Student: A phenylalanine on one of the target's loops catches my eye. The target is a cell wall/surface repeat protein from Paenibacillus, possibly just one domain of it.

Target sequence: MDLRISKIKLILLQFHQALAANTRPGPYTITVTSTFDRTKSDSATITVTSAPVLNSVTVSPSSESVVQGNTEQLTANVNVSGEAVQTVTWTSSNTNNNVTVDANGLVSVAANTPPGPYTITAISTANGSKSGNATINVVTKIE

Starting 83-residue minibinder: SNVYDYTDEELLEILEEQFKEIFKEQGVNVSEEIIRAMAKLTIKLMRKIAAEGLKTEYVFSIKRKSLDTGEILEMNVLVVFED

Modelled complex:
């Protein structure tokens, strides 16, 4: 058998546009198959790494007064180097549903909420040790 | 030289360089980790099936799940050795 290695021909057969432009960090499954016998194959799972310098999460505004019965929209800012999932989950320090936050960061303050500070936290879904918070200072409704 | 006469280390270096060059020529940015895995899989499969005679064509499937949409992203590549 006399196979020469001096030339290898690569023919791109099929691609999704996003993958063909570049291979983003994350897990990939790679399978090789013989075209002569499709039962002959091998596979590997690898992770393309990036070195995001830091995942940090900040919340804006970081402090806000909210009148009983009103709402406040918060924004989570996720800082990374490179490409990463930037989604967060939201939690409220309030356990009796007087100060709640939805999946989009909208805080709702019930009409009879005791005045005072409440903490709202955004936690990175990509790295649960990275979080930021805001203080919601509930104030009384004035007639 | 015949491809079966190289050591795995020698063949790995040759395949990695050739894969890098050809992907670059086609305007496709494939990470070095993927290229190295393709080269290792080529060598492993080639050695596994060597007793079945001359095999010059291999198809790669390179898959991941999109972080943005959840859909499966796939690239298929035909590799042909010149005989």
């Amino acid at each position: 058998m006399d196979l020469r290695i001096s030339k290898i021909k690569l023919i791109l057969l099929q691609f999704h546009q996003a993958l063909a432009a570049n291979t983003r960090p994350g897990p990939y499954t790679i399978t090789v198959t013989s075209t002569f016998d499709r039962t002959k194959s091998d596979s590997a799972t690898i992770t393309v790494t990036s070195a995001p310098v830091l995942n940090s999460v900040t919340v804006s505004p970081s402090s806000e007064s909210v009148v009983q019965g009103n709402t406040e929209q918060l924004t989570a800012n996720v800082n990374v180097s490179g490409e990463a999932v930037q989604t967060v989950t939201w939690t409220s320090s309030n356990t009796n549903n007087n100060v709640t936050v939805d999946a989009n960061g909208l805080v709702s303050v019930a009409a009879n909420t005791p005045p005072g500070p409440y903490t709202i936290t955004a936690i990175s879904t990509a790295n649960g040790s990275k979080s930021g918070n805001a203080t919601i200072n509930v104030v009384t409704k004035i007639e | 030289s015949n491809v079966y006469d190289y050591t795995d280390e020698e063949l790995l270096e040759i395949l990695e360089e050739q894969f890098k060059e050809i992907f670059k020529e086609q305007g496709v940015n494939v990470s070095e980790e993927i290229i190295r895995a393709m080269a290792k899989l080529t060598i492993k499969l080639m050695r596994k099936i060597a007793a079945e005679g001359l095999k010059t064509e291999y198809v790669f499937s390179i898959k991941r799940k999109s972080l943005d949409t959840g859909e499966i992203l796939e690239m298929n590549v035909l590799v042909v050795f010149e005989d």

How do they meet?

Tutor: That residue, Phe36, lies at one end of a largely hydrophobic site. The binder's two strands pair with target strands, while its two helices cover the neighboring side chains. All structures and binding outcomes here are computed estimates, untested by experiment.

Student: Each round makes substitutions in the running best binder. How does Lys48 to His with Glu74 to Leu fare?

Tutor: Worse, by prediction, so the starting design stays. In the second helix, Lys48 forms a salt bridge with the target's Asp42, whereas histidine rests against its Lys40. Leu74 keeps the backbone pairing with target His16 and adds contact with Leu19 and Tyr28. The lost bridge may outweigh that gain, though neither substitution is tested alone.

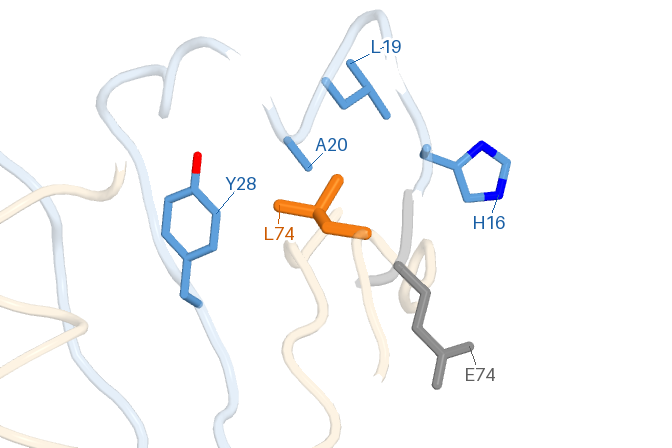
Glu74 to Leu near target His16, Leu19 and Tyr28, with the old side chain gray, the new one orange and target residues blue. In every panel, a dashed line is a polar contact in that particular model; only those that persist from model to model count as bonds in the text.

Student: Does Ser31 to Ala with Leu41 to Phe help or harm binding?

Tutor: Neither, the prediction says, and we keep neither. In the loop between the helices, Ala31 preserves a backbone hydrogen bond to target Thr23, which needs no hydroxyl. Phe41 covers the same target patch as leucine, including Ile30, Val32 and Ala44, so its ring reaches nothing new.

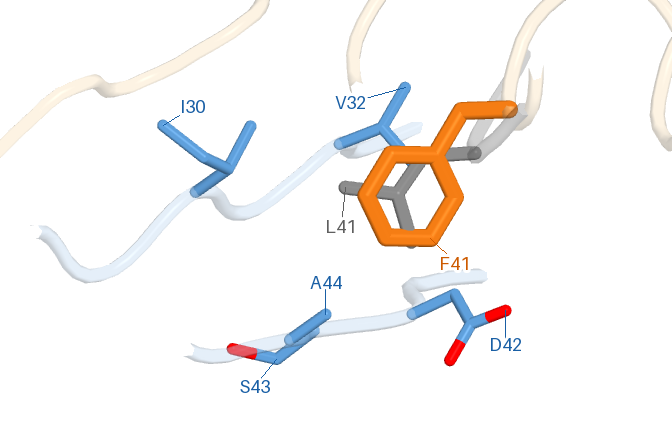
Leu41 to Phe beside target Ile30, Val32 and Ala44.

Student: Is the version with Gln18 to Glu and Met38 to Ile a better binder?

Tutor: No, it is predicted to be poorer and is dropped. In the first helix, Glu18 touches target Ile5 as well as Ile8, while residue 38 only grazes target Ile30 either way. The binder's Lys48 again loses its bridge to Asp42, which may contribute.

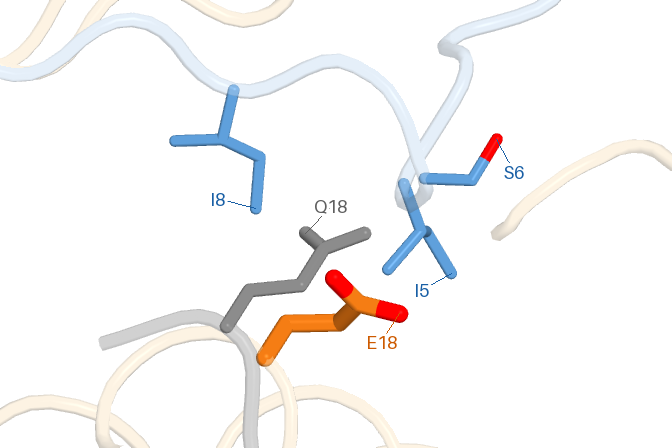
Gln18 to Glu near target Ile5, Ser6 and Ile8.

Student: Would Ile62 to Arg with Met75 to Ile make a stronger or weaker candidate?

Tutor: Far weaker in the modeling, so it is discarded. Both are strand positions: Ile62 lies against target Ile30, and Met75 against Leu12, Phe15 and Leu19. The variant has no reliable placement. A charge among hydrophobic side chains could be costly, as could replacing flexible methionine with a branched residue.

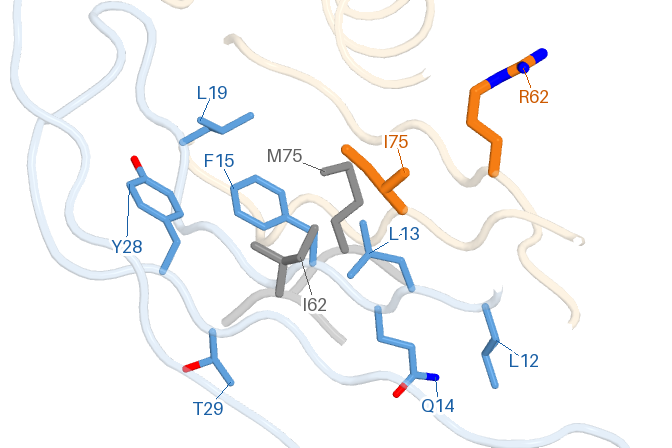
Met75 to Ile and Ile62 to Arg, with target Leu12, Phe15, Leu19 and Tyr28.

Student: Do Met38 to Glu and Val59 to Pro make the binder stickier?

Tutor: Yes, it is predicted to be stickier and becomes the running best. The binder shifts. In its first strand, Val59 pairs with target Thr33, but Pro59 pairs with Thr35 and nestles against it and Phe36. Proline has no backbone NH, yet its carbonyl can accept a hydrogen bond and its ring suits an aromatic neighbor. Glu38 merely brushes target Ile30 and Val32, but either substitution could drive the shift.

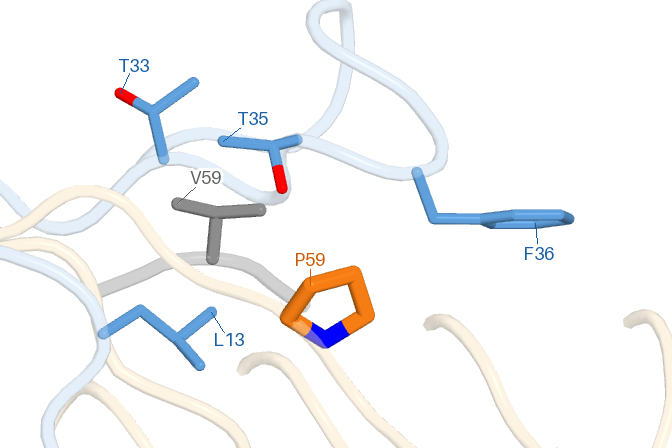
Val59 to Pro beside target Thr33, Thr35 and Phe36.

Student: How does Asn29 to Thr with Lys55 to Gln compare?

Tutor: It is predicted to fare about equally, so the running best stands. Loop residue 29 holds target Asn22 and Thr23 through its backbone, which threonine also supplies. Gln55 loses lysine's contact with target Phe36, apparently at little cost.

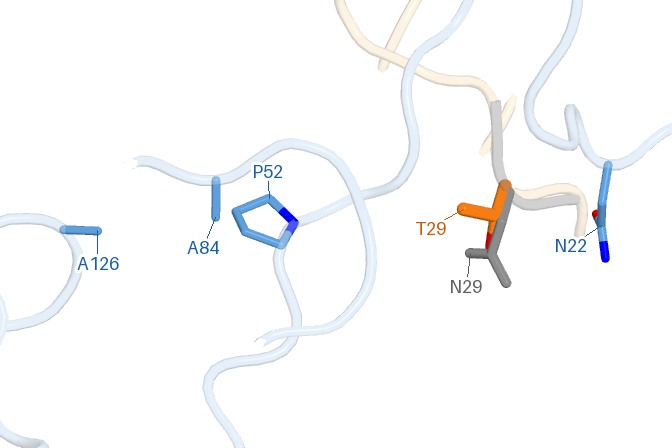
Asn29 to Thr, with target Asn22, Pro52, Ala84 and Ala126.

Student: Does Glu10 to Val with Phe60 to Trp help or harm?

Tutor: It harms predicted binding and is set aside. Valine cannot keep the first helix's salt bridge from Glu10 to target Arg4. On the first strand, Phe60 touches target Val32 and Ser34, but tryptophan retains only Ser34, perhaps because it fits less well. Either loss could matter.

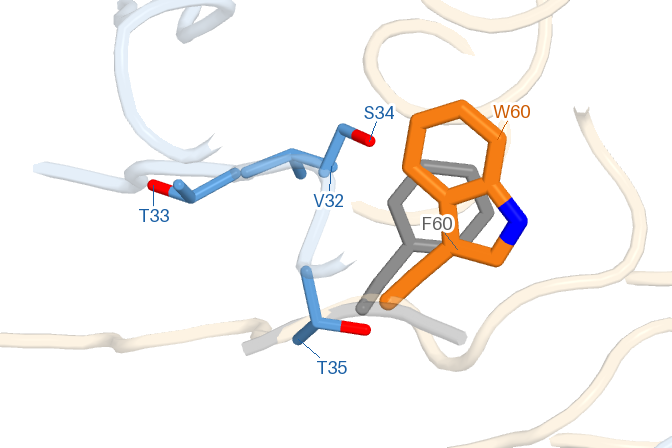
Phe60 to Trp near target Val32 and Ser34.

Student: Does Asp5 to Glu with Glu52 to Pro give a better binder?

Tutor: No, they are predicted to be on par, and nothing carries forward. Residue 5 bonds to target Arg4 through its backbone either way. Glu52, in the second helix, is attracted to target Lys40 but sits near the like-charged Asp37. Proline removes both interactions, which may roughly cancel.

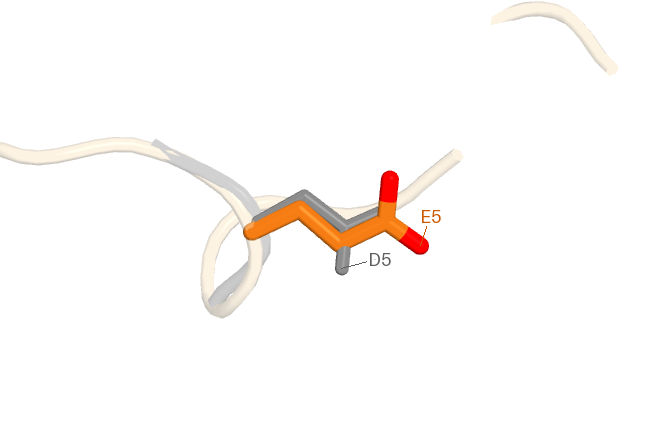
Asp5 to Glu, with no target residue close enough to be drawn.

Student: Is Lys55 to Phe with Glu74 to Arg a stronger or weaker candidate?

Tutor: Neither; it seems equivalent in the modeling and is not kept. Despite its ring, Phe55 makes no lasting contact, losing the one lysine has with target Phe36. Arg74 keeps the backbone pairing with target His16 and also leans against it, without evident benefit.

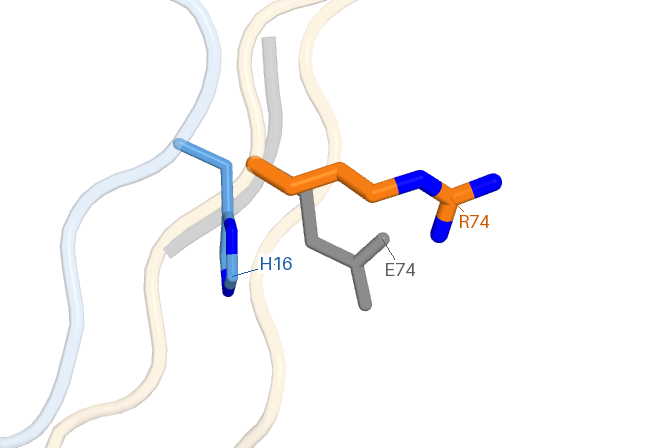
Glu74 to Arg beside target His16.

Student: Do Ile22 to Leu and Glu82 to Asp make it stickier?

Tutor: No, predicted stickiness is about equal, so we keep the running best. In the first helix, leucine covers target Leu10 and Leu12 just as isoleucine does. Near the binder's end, the shorter Asp82 loses touch with target Lys9 but preserves backbone pairing with Lys7.

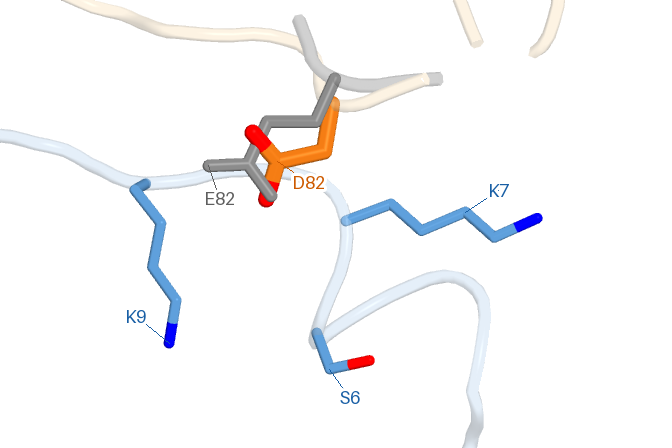
Glu82 to Asp near target Lys7 and Lys9.

Student: How does Leu11 to Val with Leu41 to Ile fare?

Tutor: About equally, by prediction, and it is left behind. Residue 11 only skims target Ile8 in either form. Ile41 gives up target Ala44 but still covers Ile30 and Val32. With the earlier phenylalanine, this suggests that position 41 accepts several hydrophobic shapes.

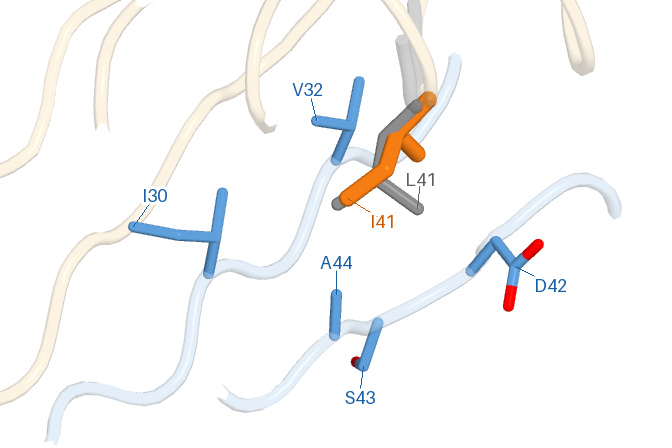
Leu41 to Ile beside target Ile30, Val32 and Ala44.

Student: Does Leu45 to Met with Val77 to Ile help or harm?

Tutor: Neither, really, in the prediction, so nothing changes. In the second helix, methionine reaches the same target residues as leucine: Val32, Lys40, Ser41 and Asp42. On the second strand, Ile77 keeps target Leu10 but loses Leu12. Both substitutions preserve hydrophobic character, which probably explains the tolerance.

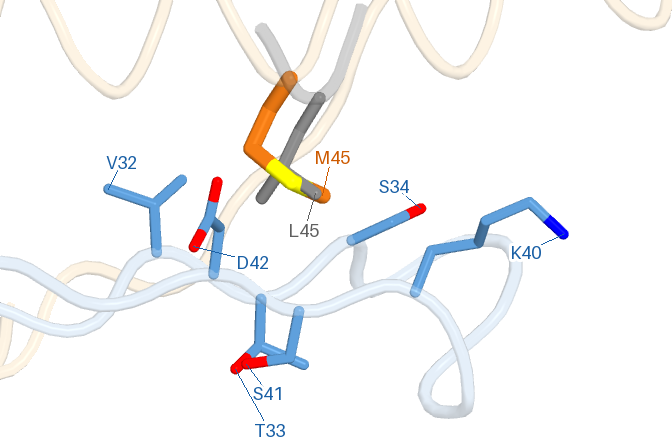
Leu45 to Met near target Val32, Lys40, Ser41 and Asp42.

Student: Is the version with Leu15 to Phe and Gln18 to Glu a better binder?

Tutor: No, it is predicted to be on par and is not adopted. Phe15 meets target Leu10 more fully than leucine does. Gln18 hydrogen-bonds to the target backbone at Ile8 and Leu10, whereas glutamate, lacking the amide donor, only touches Leu10. Gain and loss may offset each other.

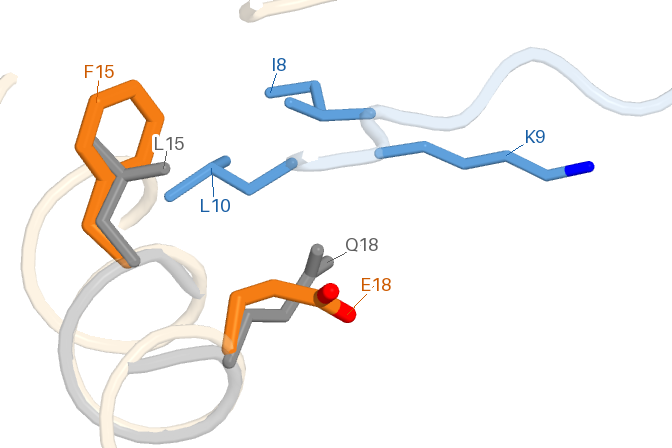
Gln18 to Glu and Leu15 to Phe beside target Ile8, Lys9 and Leu10.

Student: Would Asp5 to Glu with Leu78 to Asp be stronger or weaker?

Tutor: Neither; the modeled candidate seems equivalent, and the running best remains. Glu5 again keeps the backbone bond to target Arg4. Asp78 retains both strand pairing with target Ile11 and contact with Leu13. Tolerating a charge suggests that this position is partly exposed and contributes mostly through its backbone.

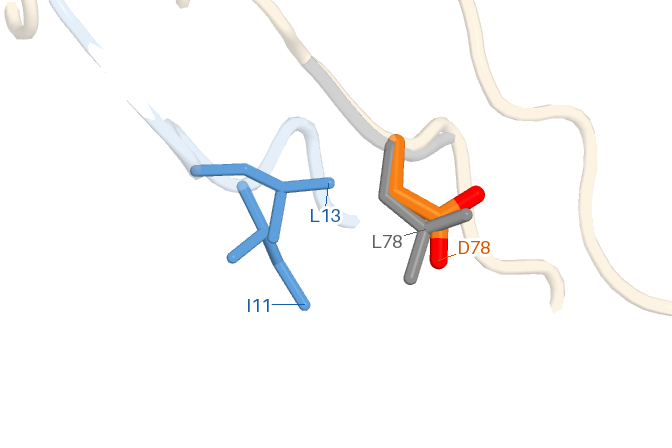
Leu78 to Asp beside target Ile11 and Leu13.

Student: Do Asn76 to Glu and Val79 to Trp make it stickier?

Tutor: No, it is expected to be less sticky and is dropped. On the second strand, Glu76 keeps backbone pairing with target Leu13 and Gln14 but loses asparagine's side-chain hydrogen bond to Gln14. Trp79 presses against target Ile8 and Leu10, which valine only grazes, and the binder's Gln18 loses its bond to Ile8. Crowding or the lost bonds could be responsible.

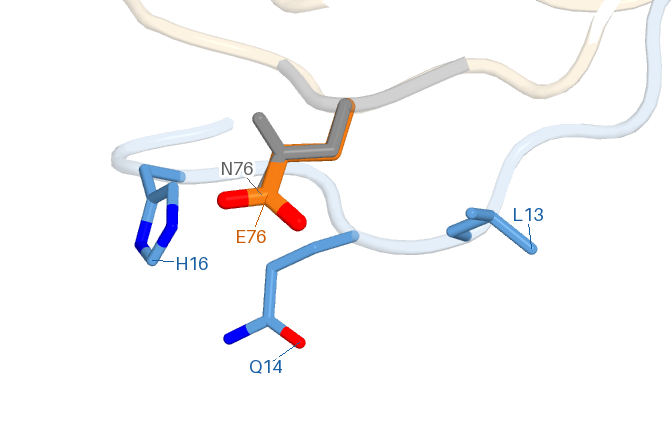
Asn76 to Glu near target Leu13, Gln14 and His16.

Student: How does Arg64 to Val with Phe81 to Met fare?

Tutor: Better, by prediction, making it the new running best. Arg64 bonds to the backbone of target Ala21 and touches Thr23, Tyr28 and Ile30, while valine touches only Ile30. Met81 keeps phenylalanine's contact with target Ile8, and the binder's Asn29 gains backbone pairing with Ala21. Valine favors strands and may spare a charge from burial, but the contacts alone don't explain the gain or assign the credit.

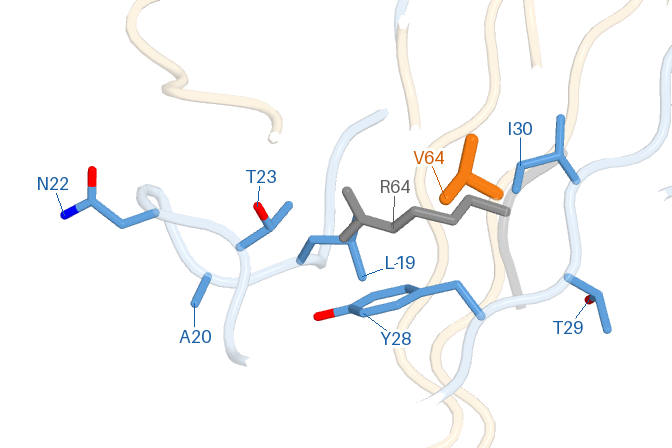
Arg64 to Val near target Thr23, Tyr28 and Ile30.

Student: Does Phe23 to Trp with Glu52 to Tyr help or harm?

Tutor: It harms predicted binding greatly and is discarded. Phe23 in the first helix rests against target Phe15, and Glu52 bridges to target Lys40, but the variant cannot be placed with confidence. Since the Pro52 variant loses that bridge without penalty, added bulk at either position is a likelier cause.

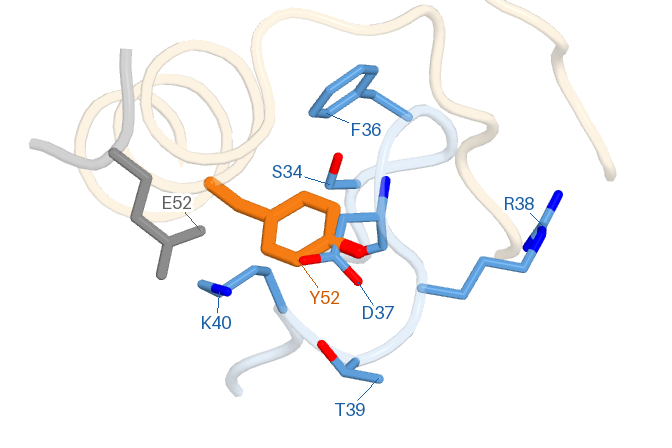
Glu52 to Tyr, laid onto the earlier design's pose, near target Phe36, Asp37 and Lys40.

Student: Which design is best overall?

Tutor: The one carrying Met38 to Glu, Val59 to Pro, Arg64 to Val and Phe81 to Met. It is predicted to bind far better than the start, with a confidently modeled interface.

Final sequence: SNVYDYTDEELLEILEEQFKEIFKEQGVNVSEEIIRAEAKLTIKLMRKIAAEGLKTEYPFSIKVKSLDTGEILEMNVLVVMED

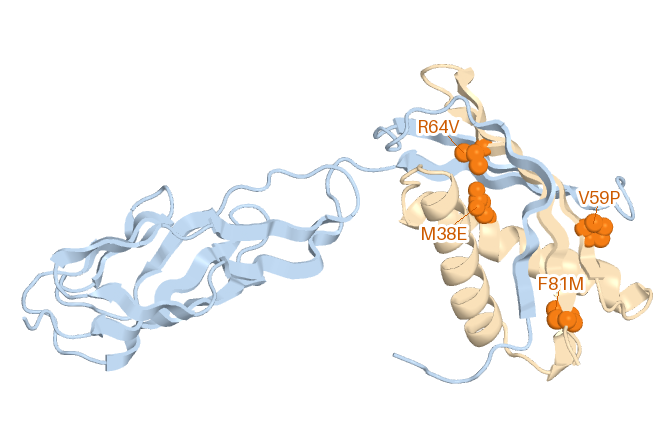
The final complex, with the target pale blue, the binder pale orange and side chains that differ from the start as orange spheres.

Student: What does this target want from a binder?

Tutor: The predictions favor backbone pairing along two target stretches, Pro27 to Thr35 and Lys7 to Ala18, with hydrophobic cover between them. On the binder's first strand, that means Pro59 by target Phe36, Phe60 and Ile62 over Val32, and a compact Val64 against Ile30. In the second helix, positions 41 and 45 suit hydrophobic side chains of several shapes. Binder residues 22, 23, 75 and 77 supply hydrophobic cover for target Leu10, Leu12 and Phe15, and the amide of Asn76 seems worth keeping for target Gln14.

Binder positions 5, 29, 31 and 78 work largely through their backbones and appear more forgiving. The predictions argue against tryptophan at 23, 60 or 79, tyrosine at 52, arginine at 62 and isoleucine at 75, though each appears only alongside another substitution, so its individual cost is uncertain.